The starting design is an antibody Fv modelled against the toxin CcdB from Enterovirga rhinocerotis. All structures and binding effects here are computed, and none has been measured.

Target: MRQFSVCRLKGRSGTLSGRLVVVLQHDLLSDLRTRIVAPLLSLTEADAIGRIAPEVAFGGRRYRLCLYELMTIDISSLSEPSGTVDVHDAVMRGIDQIFAGV

Starting design: VH: QVQLQQPGAEVVKPGASVRLSCKASGYTFTKSYMNWVKQRPGQGLEWIGNIDPSDGDTNHNEKFKSKATLTADTSSSTAYMQLSSLTSDDSAVYYCARSAHYELAFDYWGQGTTLTVSS VL: DVQMTQSPASLSVSVGETVTITCRASENIDGDLAWYQQKQGKSPQLLVYAASLLHAGVPSRFSGSGSGTQYSLKINSLQSEDFGSYYCQHYSYDGSTFGSGTKLEIK

Co-folded model of the target and the binder:
């Protein structure tokens, strides 16, 4: 499970079951049994815009990567990756805003 | 080419069980869901359920939970649906259909198996 | 459970005409909607997914539109090979509901 992989949640992890998520956790932590993820929501379903919910294209659709809805998920609750997204800088900017207010 | 191969017909007696097969080729079997759909003659489409072959996880339409059991064999890239306690209401065409983990529309379909339940 | 109401149930039209088929969901489905064509004696084939995206190889005379609870499939300049039945579908990882279908007959 690589950083920025797109996976589907398999229904063991609360209200976002069945949603696509992006793995945010760095690959150096890959020995952990959990992954920190954020959901991909439709542009109309997402509650927020801007840096904390950057737009991401995947599979011919556009989403908001909702960084304000971070989750820790057991790796067994994630599907095999469908691919990756190139979101490093957008994620760092959003995380800075969420945690440091900058 | 993505292909989903199903036997054309099955004839069974009321009260019996049958196991329908769907052999996949042309893609990585464990990276997609396999769905099952019922169509009675001259009627519309009814979703039965799906399976994720990577871990055997299944979802069912509530109507079919006790009727259909879904399994998958990754070594043969084959999905199976067992239908139990067959009645004439189970006579239909049964399709398998693939959906990708990331995009859940049914992008490829088998040709269907015509199941006839007759006394 | 999401209910899908599809209309009309049937149409008789001529080659070259434009056809619109509609599908209404009982609740917001956020564009998780597909359209399928089924010719007599054949399996369904995907035409449109995500409400508006054409599946590979589908002619551009087909188009999907809609959002929320209301969706449409449009066939411009109908061809003789377009006759058959059409179904909308709401899909999710743990459920799916098809519309009742529209039979498209060529005059």
């Amino acid at each position: 499970m690589r950083q920025f992989s797109v996976c589907r949640l398999k229904g063991r992890s609360g209200t976002l079951s069945g949603r696509l998520v992006v793995v945010l956790q760095h690959d150096l932590l890959s020995d952990l049994r959990t992954r920190i993820v954020a959901p991909l929501l439709s542009l109309t379903e997402a509650d927020a815009i801007g840096r904390i919910a950057p737009e991401v294209a995947f599979g011919g659709r556009r989403y908001r990567l909702c960084l304000y809805e971070l989750m820790t998920i057991d790796i067994s609750s994630l599907s095999e990756p469908s691919g990756t997204v190139d979101v490093h800088d957008a994620v760092m900017r959003g995380i800075d805003q969420i945690f440091a207010g900058v | 080419q993505v292909q989903l191969q199903q036997p054309g017909a099955e004839v069974v007696k009321p009260g019996a069980s049958v196991r329908l097969s769907c052999k996949a080729s042309g893609y990585t079997f464990t990276k997609s869901y396999m769905n099952w759909v019922k169509q009675r003659p001259g009627q519309g489409l009814e979703w039965i359920g799906n399976i994720d072959p990577s871990d055997g996880d299944t979802n069912h339409n509530e109507k079919f939970k006790s009727k259909a059991t879904l399994t998958a064999d990754t070594s043969s890239s084959t999905a199976y649906m067992q239908l139990s306690s067959l009645t004439s209401d189970d006579s239909a065409v049964y399709y398998c259909a693939r959906s990708a983990h990331y995009e859940l529309a049914f992008d490829y379909w088998g040709q269907g198996t015509t199941l006839t339940v007759s006394s | 459970d999401v209910q899908m109401t599809q209309s009309p149930a049937s149409l008789s039209v001529s080659v070259g005409e434009t056809v619109t088929i509609t599908c209404r969901a009982s609740e917001n489905i956020d564009g998780d909607l597909a359209w399928y064509q089924q010719k007599q004696g054949k399996s369904p084939q995907l035409l449109v997914y995500a409400a508006s995206l054409l599946h590979a190889g589908v002619p551009s005379r087909f188009s999907g539109s809609g959002s929320g609870t209301q969706y449409s499939l449009k066939i411009n300049s109908l061809q003789s090979e377009d006759f058959g039945s059409y179904y909308c579908q709401h899909y999710s990882y743990d459920g799916s509901t098809f519309g009742s279908g529209t039979k498209l007959e060529i005059k």

Binder residues carry H: for the heavy chain or L: for the light chain, and residues without a prefix are the target's. Numbering is sequential along each chain.

The CDR-H3 loop lies against the target's strands, with H:H101 and H:Y102 making backbone hydrogen bonds to R8, while H:Y33, H:L104 and L:Y93 pack around that arginine. R61 forms salt bridges with H:E103 and L:D32 and a hydrogen bond with L:Y91. In CDR-H2, H:D52 and H:D55 pair with K10.

## Design 1: L:D32->Y

What happens when L:D32, the CDR-L1 salt-bridge partner of R61, becomes tyrosine?

The mutation is predicted to impair binding severely, and the baseline stays. No reliable bound arrangement emerges, plausibly because a bulky, neutral ring cannot replace a compact negative charge beside the arginine.

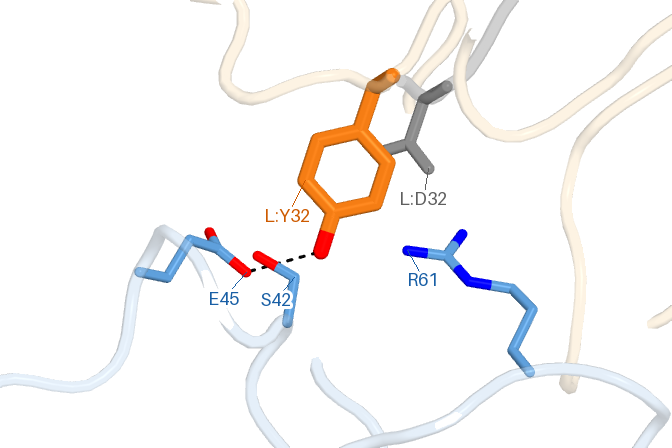
L:D32->Y is shown with the old side chain in gray, the new one in orange, and target residues S42, E45 and R61 in blue. These views use one predicted model apiece and draw its polar contacts as dashes; the text follows the consensus of the predictions, so the two can differ.

## Design 2: H:Y102->F

The ring of H:Y102 rests against L20, F58, G59 and S82. How does phenylalanine, which lacks the hydroxyl, compare?

It gives a predicted gain and becomes the baseline. H:F102 keeps those contacts and the backbone bond to R8, and adds Y63. Elsewhere, H:K31 meets E80 and L:L53 meets G60, while H:D52 loses its salt bridge to K10. This largely hydrophobic patch probably prefers a ring with no polar group to bury.

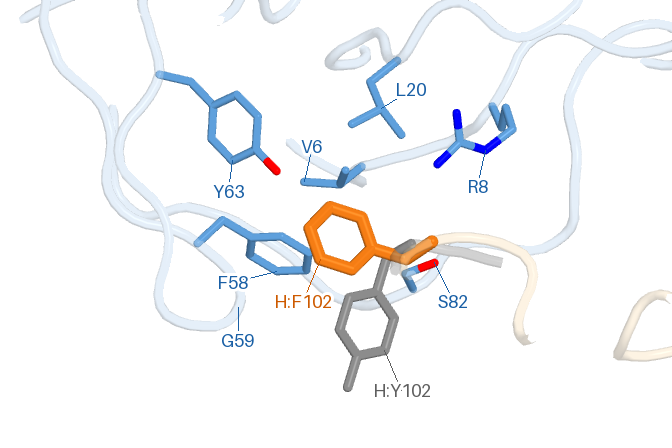
H:Y102->F is shown among target residues including R8, L20, F58 and Y63.

## Design 3: H:D52->R

H:D52 in CDR-H2 now only grazes K10. What does arginine do here?

It is strongly disfavored by the calculation and is dropped. The antibody cannot be placed with any certainty. A long, positive side chain may repel K10 or crowd its loop, even where the original contact is slight.

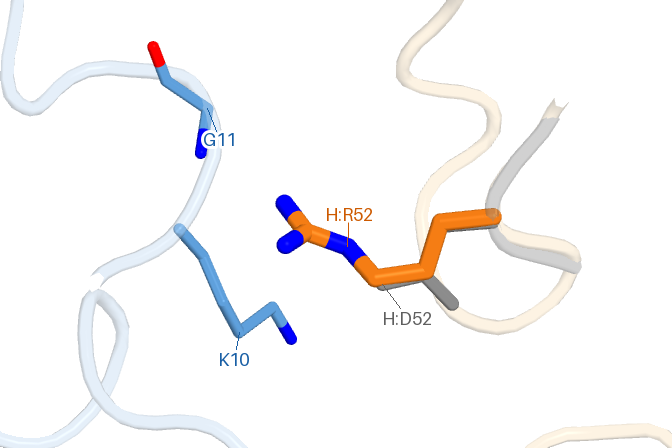
H:D52->R is laid onto the earlier design's pose, beside target residues K10 and G11.

## Design 4: H:F102->M

How does flexible methionine fare in place of H:F102, whose ring touches L20, F58, G59, Y63 and S82?

The result is a predicted loss, so phenylalanine stays. Methionine retains the backbone bond to R8 and the packing with F58 and S82, but gives up L20, G59 and Y63. A narrow chain seems to cover this patch less well than a flat ring.

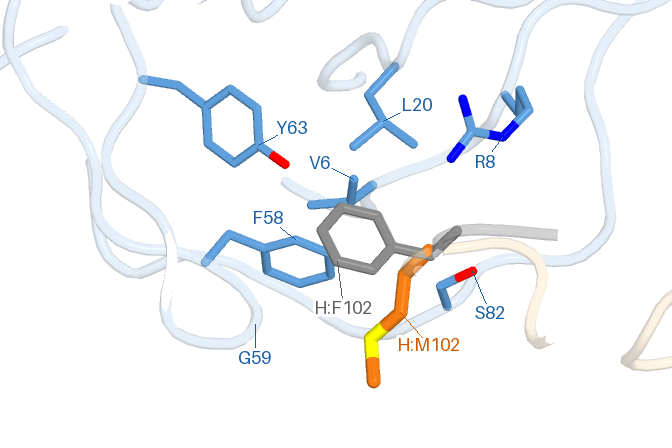
H:F102->M is shown with target residues including L20, F58, Y63 and S82.

## Design 5: H:E103->Y

H:E103 in CDR-H3 forms a salt bridge with R61. What follows if it becomes tyrosine?

A large predicted loss follows, leaving the baseline unchanged. Tyrosine lies against G59 and hydrogen-bonds to its backbone, and L:D30 gains a backbone bond to R61. However, the salt bridge disappears, as do the contacts of L:Y91 with R61, L:L53 with G60 and L:Y93 with R8. The new bonds apparently cannot repay this wider disruption.

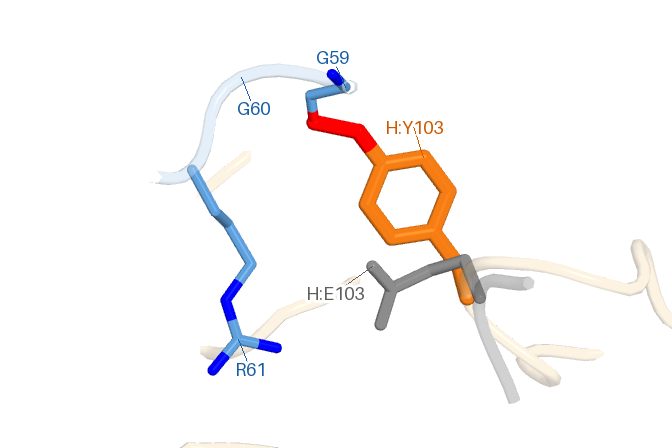
H:E103->Y is shown beside target residues G59, G60 and R61.

## Design 6: L:Y93->D

L:Y93 in CDR-L3 lies against R8, S17 and G18 and hydrogen-bonds to the backbone of G11. How does aspartate perform there?

It is predicted to impair binding and is not kept. Aspartate only brushes R8 and G18, although H:D52 regains its salt bridge with K10. The short acid probably lacks the reach and surface that tyrosine offers these loop residues.

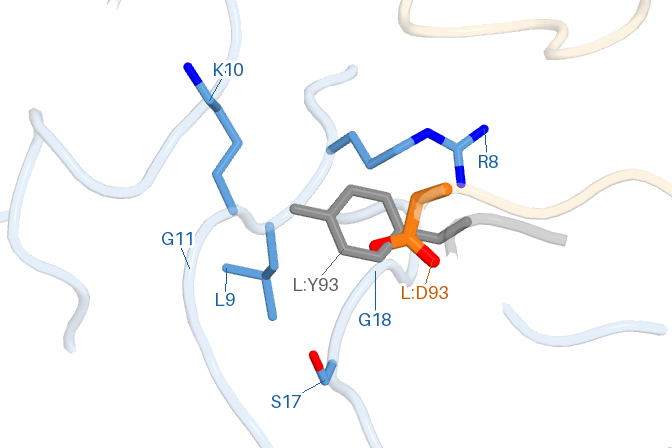
L:Y93->D is shown with target residues including R8, G11, S17 and G18.

## Design 7: H:D57->T

What is the effect of threonine at H:D57, a CDR-H2 residue in marginal contact with G11?

The calculation favors it, and it joins the baseline. H:T57 settles against G11 and R12, while H:D55 loses its salt bridge to K10. A neutral, branched side chain may sit against this loop more readily than a strongly hydrated carboxylate.

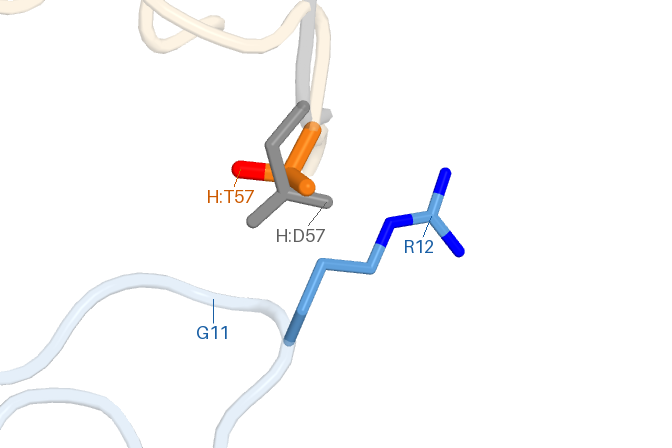
H:D57->T is shown next to target residues G11 and R12.

## Design 8: L:Y91->D

L:Y91 in CDR-L3 hydrogen-bonds to R61. What if aspartate takes its place?

This is predicted to be very harmful, and tyrosine stays. The modelled complex is too uncertain to read contacts from. Although its charge complements arginine, aspartate is probably too short to reach where the tyrosine hydroxyl sits.

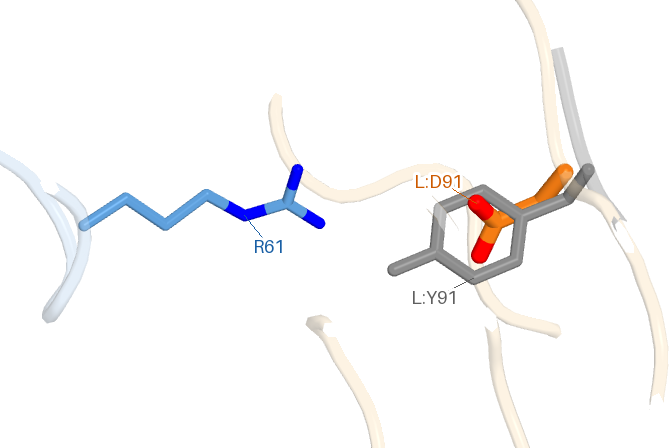
L:Y91->D is shown with target residue R61.

## Design 9: L:Y91->I

How does hydrophobic isoleucine compare with L:Y91 and its hydrogen bond to R61?

The predicted loss is large, and the baseline holds. Isoleucine makes no lasting contact with the target. Its side chain cannot form hydrogen bonds, which suggests that nonpolar bulk alone is insufficient here.

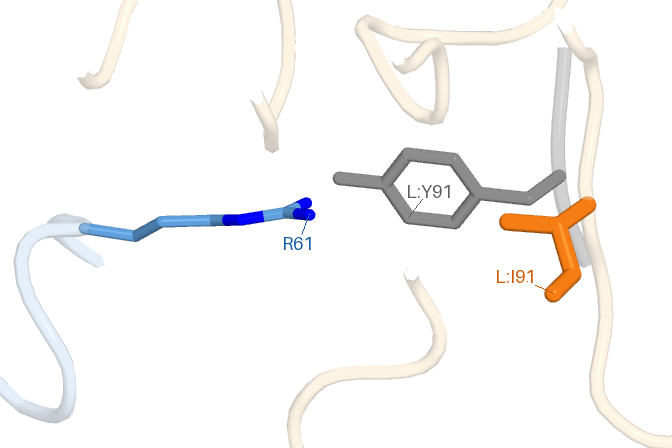
L:Y91->I is shown with target residue R61.

## Design 10: H:F102->W

H:F102 covers L20, F58, G59, Y63 and S82. What does the larger ring system of tryptophan bring?

It brings a large predicted loss and is discarded. No dependable binding position is found, perhaps because tryptophan overfills the site. Together with tyrosine and methionine, it points to a preference for a nonpolar ring of phenylalanine's size.

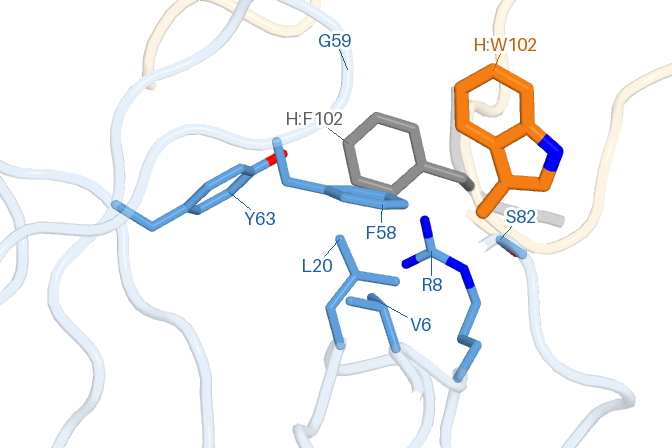
H:F102->W is shown among target residues including L20, F58, G59 and Y63.

## Design 11: H:E103->D

What happens when H:E103, paired with R61, becomes aspartate, with the same charge on a shorter chain?

The calculation strongly disfavors the mutation, so glutamate remains. Aspartate loses the bridge to R61 and merely skims R8, though H:D55 pairs with K10 again. Since tyrosine also fares poorly, this position appears to need both charge and reach.

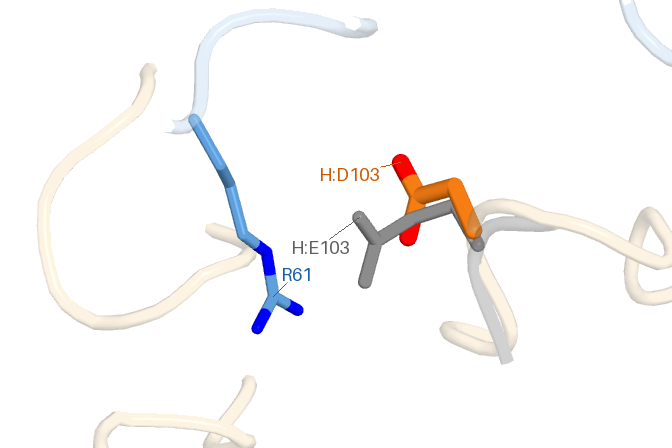
H:E103->D is shown with target residue R61.

## Design 12: L:D32->Y

L:D32 still forms its salt bridge with R61. How does tyrosine fare here now that the baseline carries H:F102 and H:T57?

Again it is predicted to impair binding severely and is left out. The complex has no well-defined arrangement, suggesting that the heavy-chain mutations do not relieve the need for this acid.

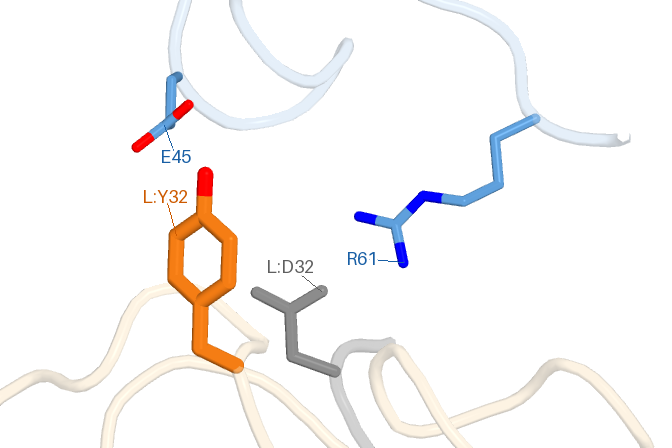
L:D32->Y is shown with target residues E45 and R61.

## Design 13: L:Y91->F

What if L:Y91, hydrogen-bonded to R61, keeps its ring but sheds its hydroxyl to become phenylalanine?

A large loss is predicted, and the baseline is retained. The model yields no trustworthy placement. Because only the hydroxyl is removed, this is the clearest sign that its bond to R61 matters, in line with aspartate and isoleucine. The same swap is favored at H:102, so a hydroxyl's worth seems to depend on having a partner.

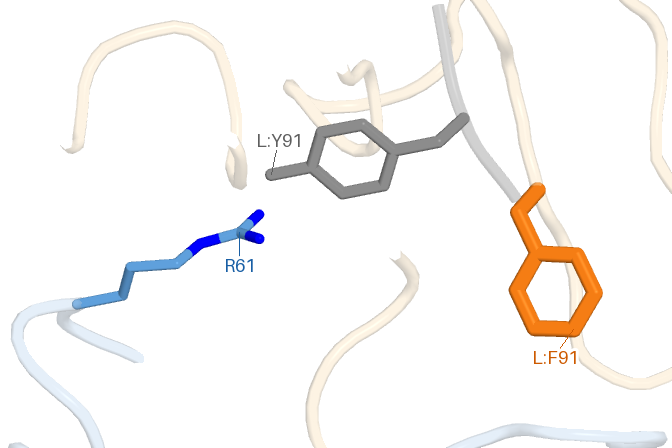
L:Y91->F is shown with target residue R61.

## Design 14: L:Y93->E

In this baseline, L:Y93 bonds to the G11 backbone and rests on S17 and G18. What does glutamate do in its place?

Glutamate is predicted to be very harmful and is not carried forward. How this design would sit is unresolved. Neither acid replaces tyrosine, probably because neither supplies a flat ring or a hydrogen-bond donor.

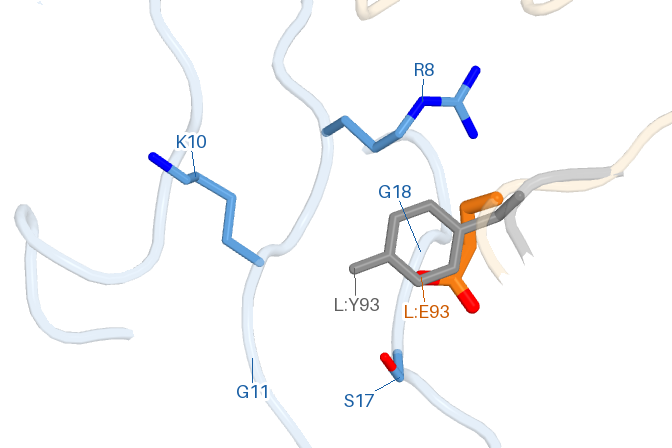
L:Y93->E is shown with target residues R8, K10, G11, S17 and G18.

## Design 15: H:H101->Y

H:H101 in CDR-H3 makes a backbone hydrogen bond to R8 and touches S79. How does tyrosine compare?

It is predicted to improve binding and enters the baseline. H:Y101 preserves both interactions and extends its packing to E80. The larger ring likely covers more of this target loop without disturbing the backbone.

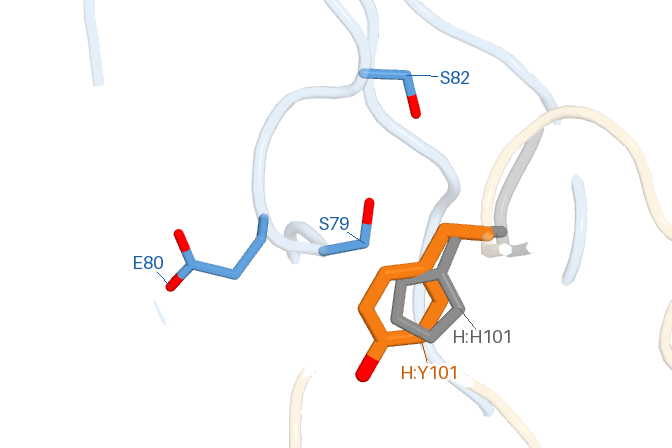
H:H101->Y is shown beside target residues S79, E80 and S82.

## Design 16: H:F106->P

H:F106 lies in CDR-H3 with no persistent target contact. What comes of replacing it with proline?

The mutation is predicted to be helpful and is kept. Proline makes no stable target contact either, so contacts do not explain the gain. Its restricted backbone might help shape the loop, but that is conjecture.

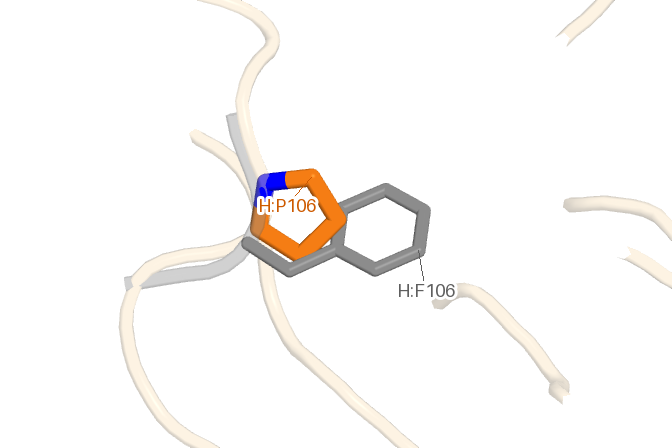
H:F106->P is shown with no target residue close enough to be drawn.

## What the predictions favor

The best design overall combines H:D57->T, H:H101->Y, H:Y102->F and H:F106->P. It shows a large predicted gain over the start, and its interface is modelled with confidence.

Final design: VH: QVQLQQPGAEVVKPGASVRLSCKASGYTFTKSYMNWVKQRPGQGLEWIGNIDPSDGTTNHNEKFKSKATLTADTSSSTAYMQLSSLTSDDSAVYYCARSAYFELAPDYWGQGTTLTVSS VL: DVQMTQSPASLSVSVGETVTITCRASENIDGDLAWYQQKQGKSPQLLVYAASLLHAGVPSRFSGSGSGTQYSLKINSLQSEDFGSYYCQHYSYDGSTFGSGTKLEIK

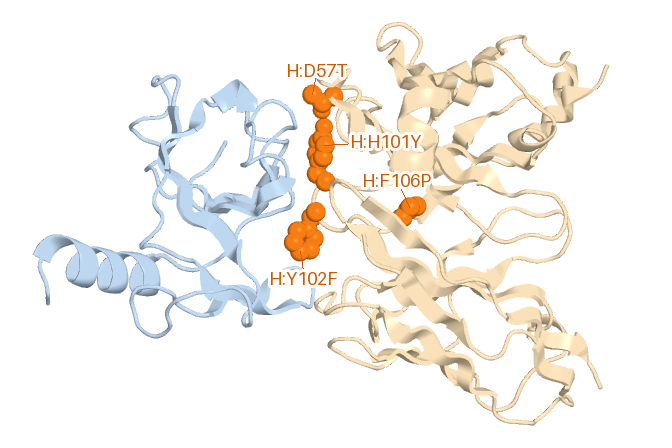
The whole final complex is shown with the target in pale blue, the binder in pale orange, and side chains that differ from the start as orange spheres.

The predictions favor a binder organized around R61, R8 and the patch formed by L20, F58 and Y63. For R61, they favor aspartate at L:32, the full length of glutamate at H:103 and the tyrosine hydroxyl at L:91. Every replacement tried at these positions brings a large predicted loss, even the conservative ones.

R8 is held by backbone hydrogen bonds from H:101 and H:102, with H:Y33 and H:L104 packed alongside. The preferred side chains are tyrosine at H:101, reaching S79 and E80, and phenylalanine at H:102, fitting the hydrophobic patch. Near G11, the calculation favors tyrosine at L:93 and small, neutral threonine at H:57. Proline is favored at H:106, away from direct contact.

The mutations to avoid, by these predictions, are those that remove or shorten a partner of R61, put an acid at L:93, place arginine at H:52 beside K10, or make H:102 bulkier, more flexible or more polar than phenylalanine.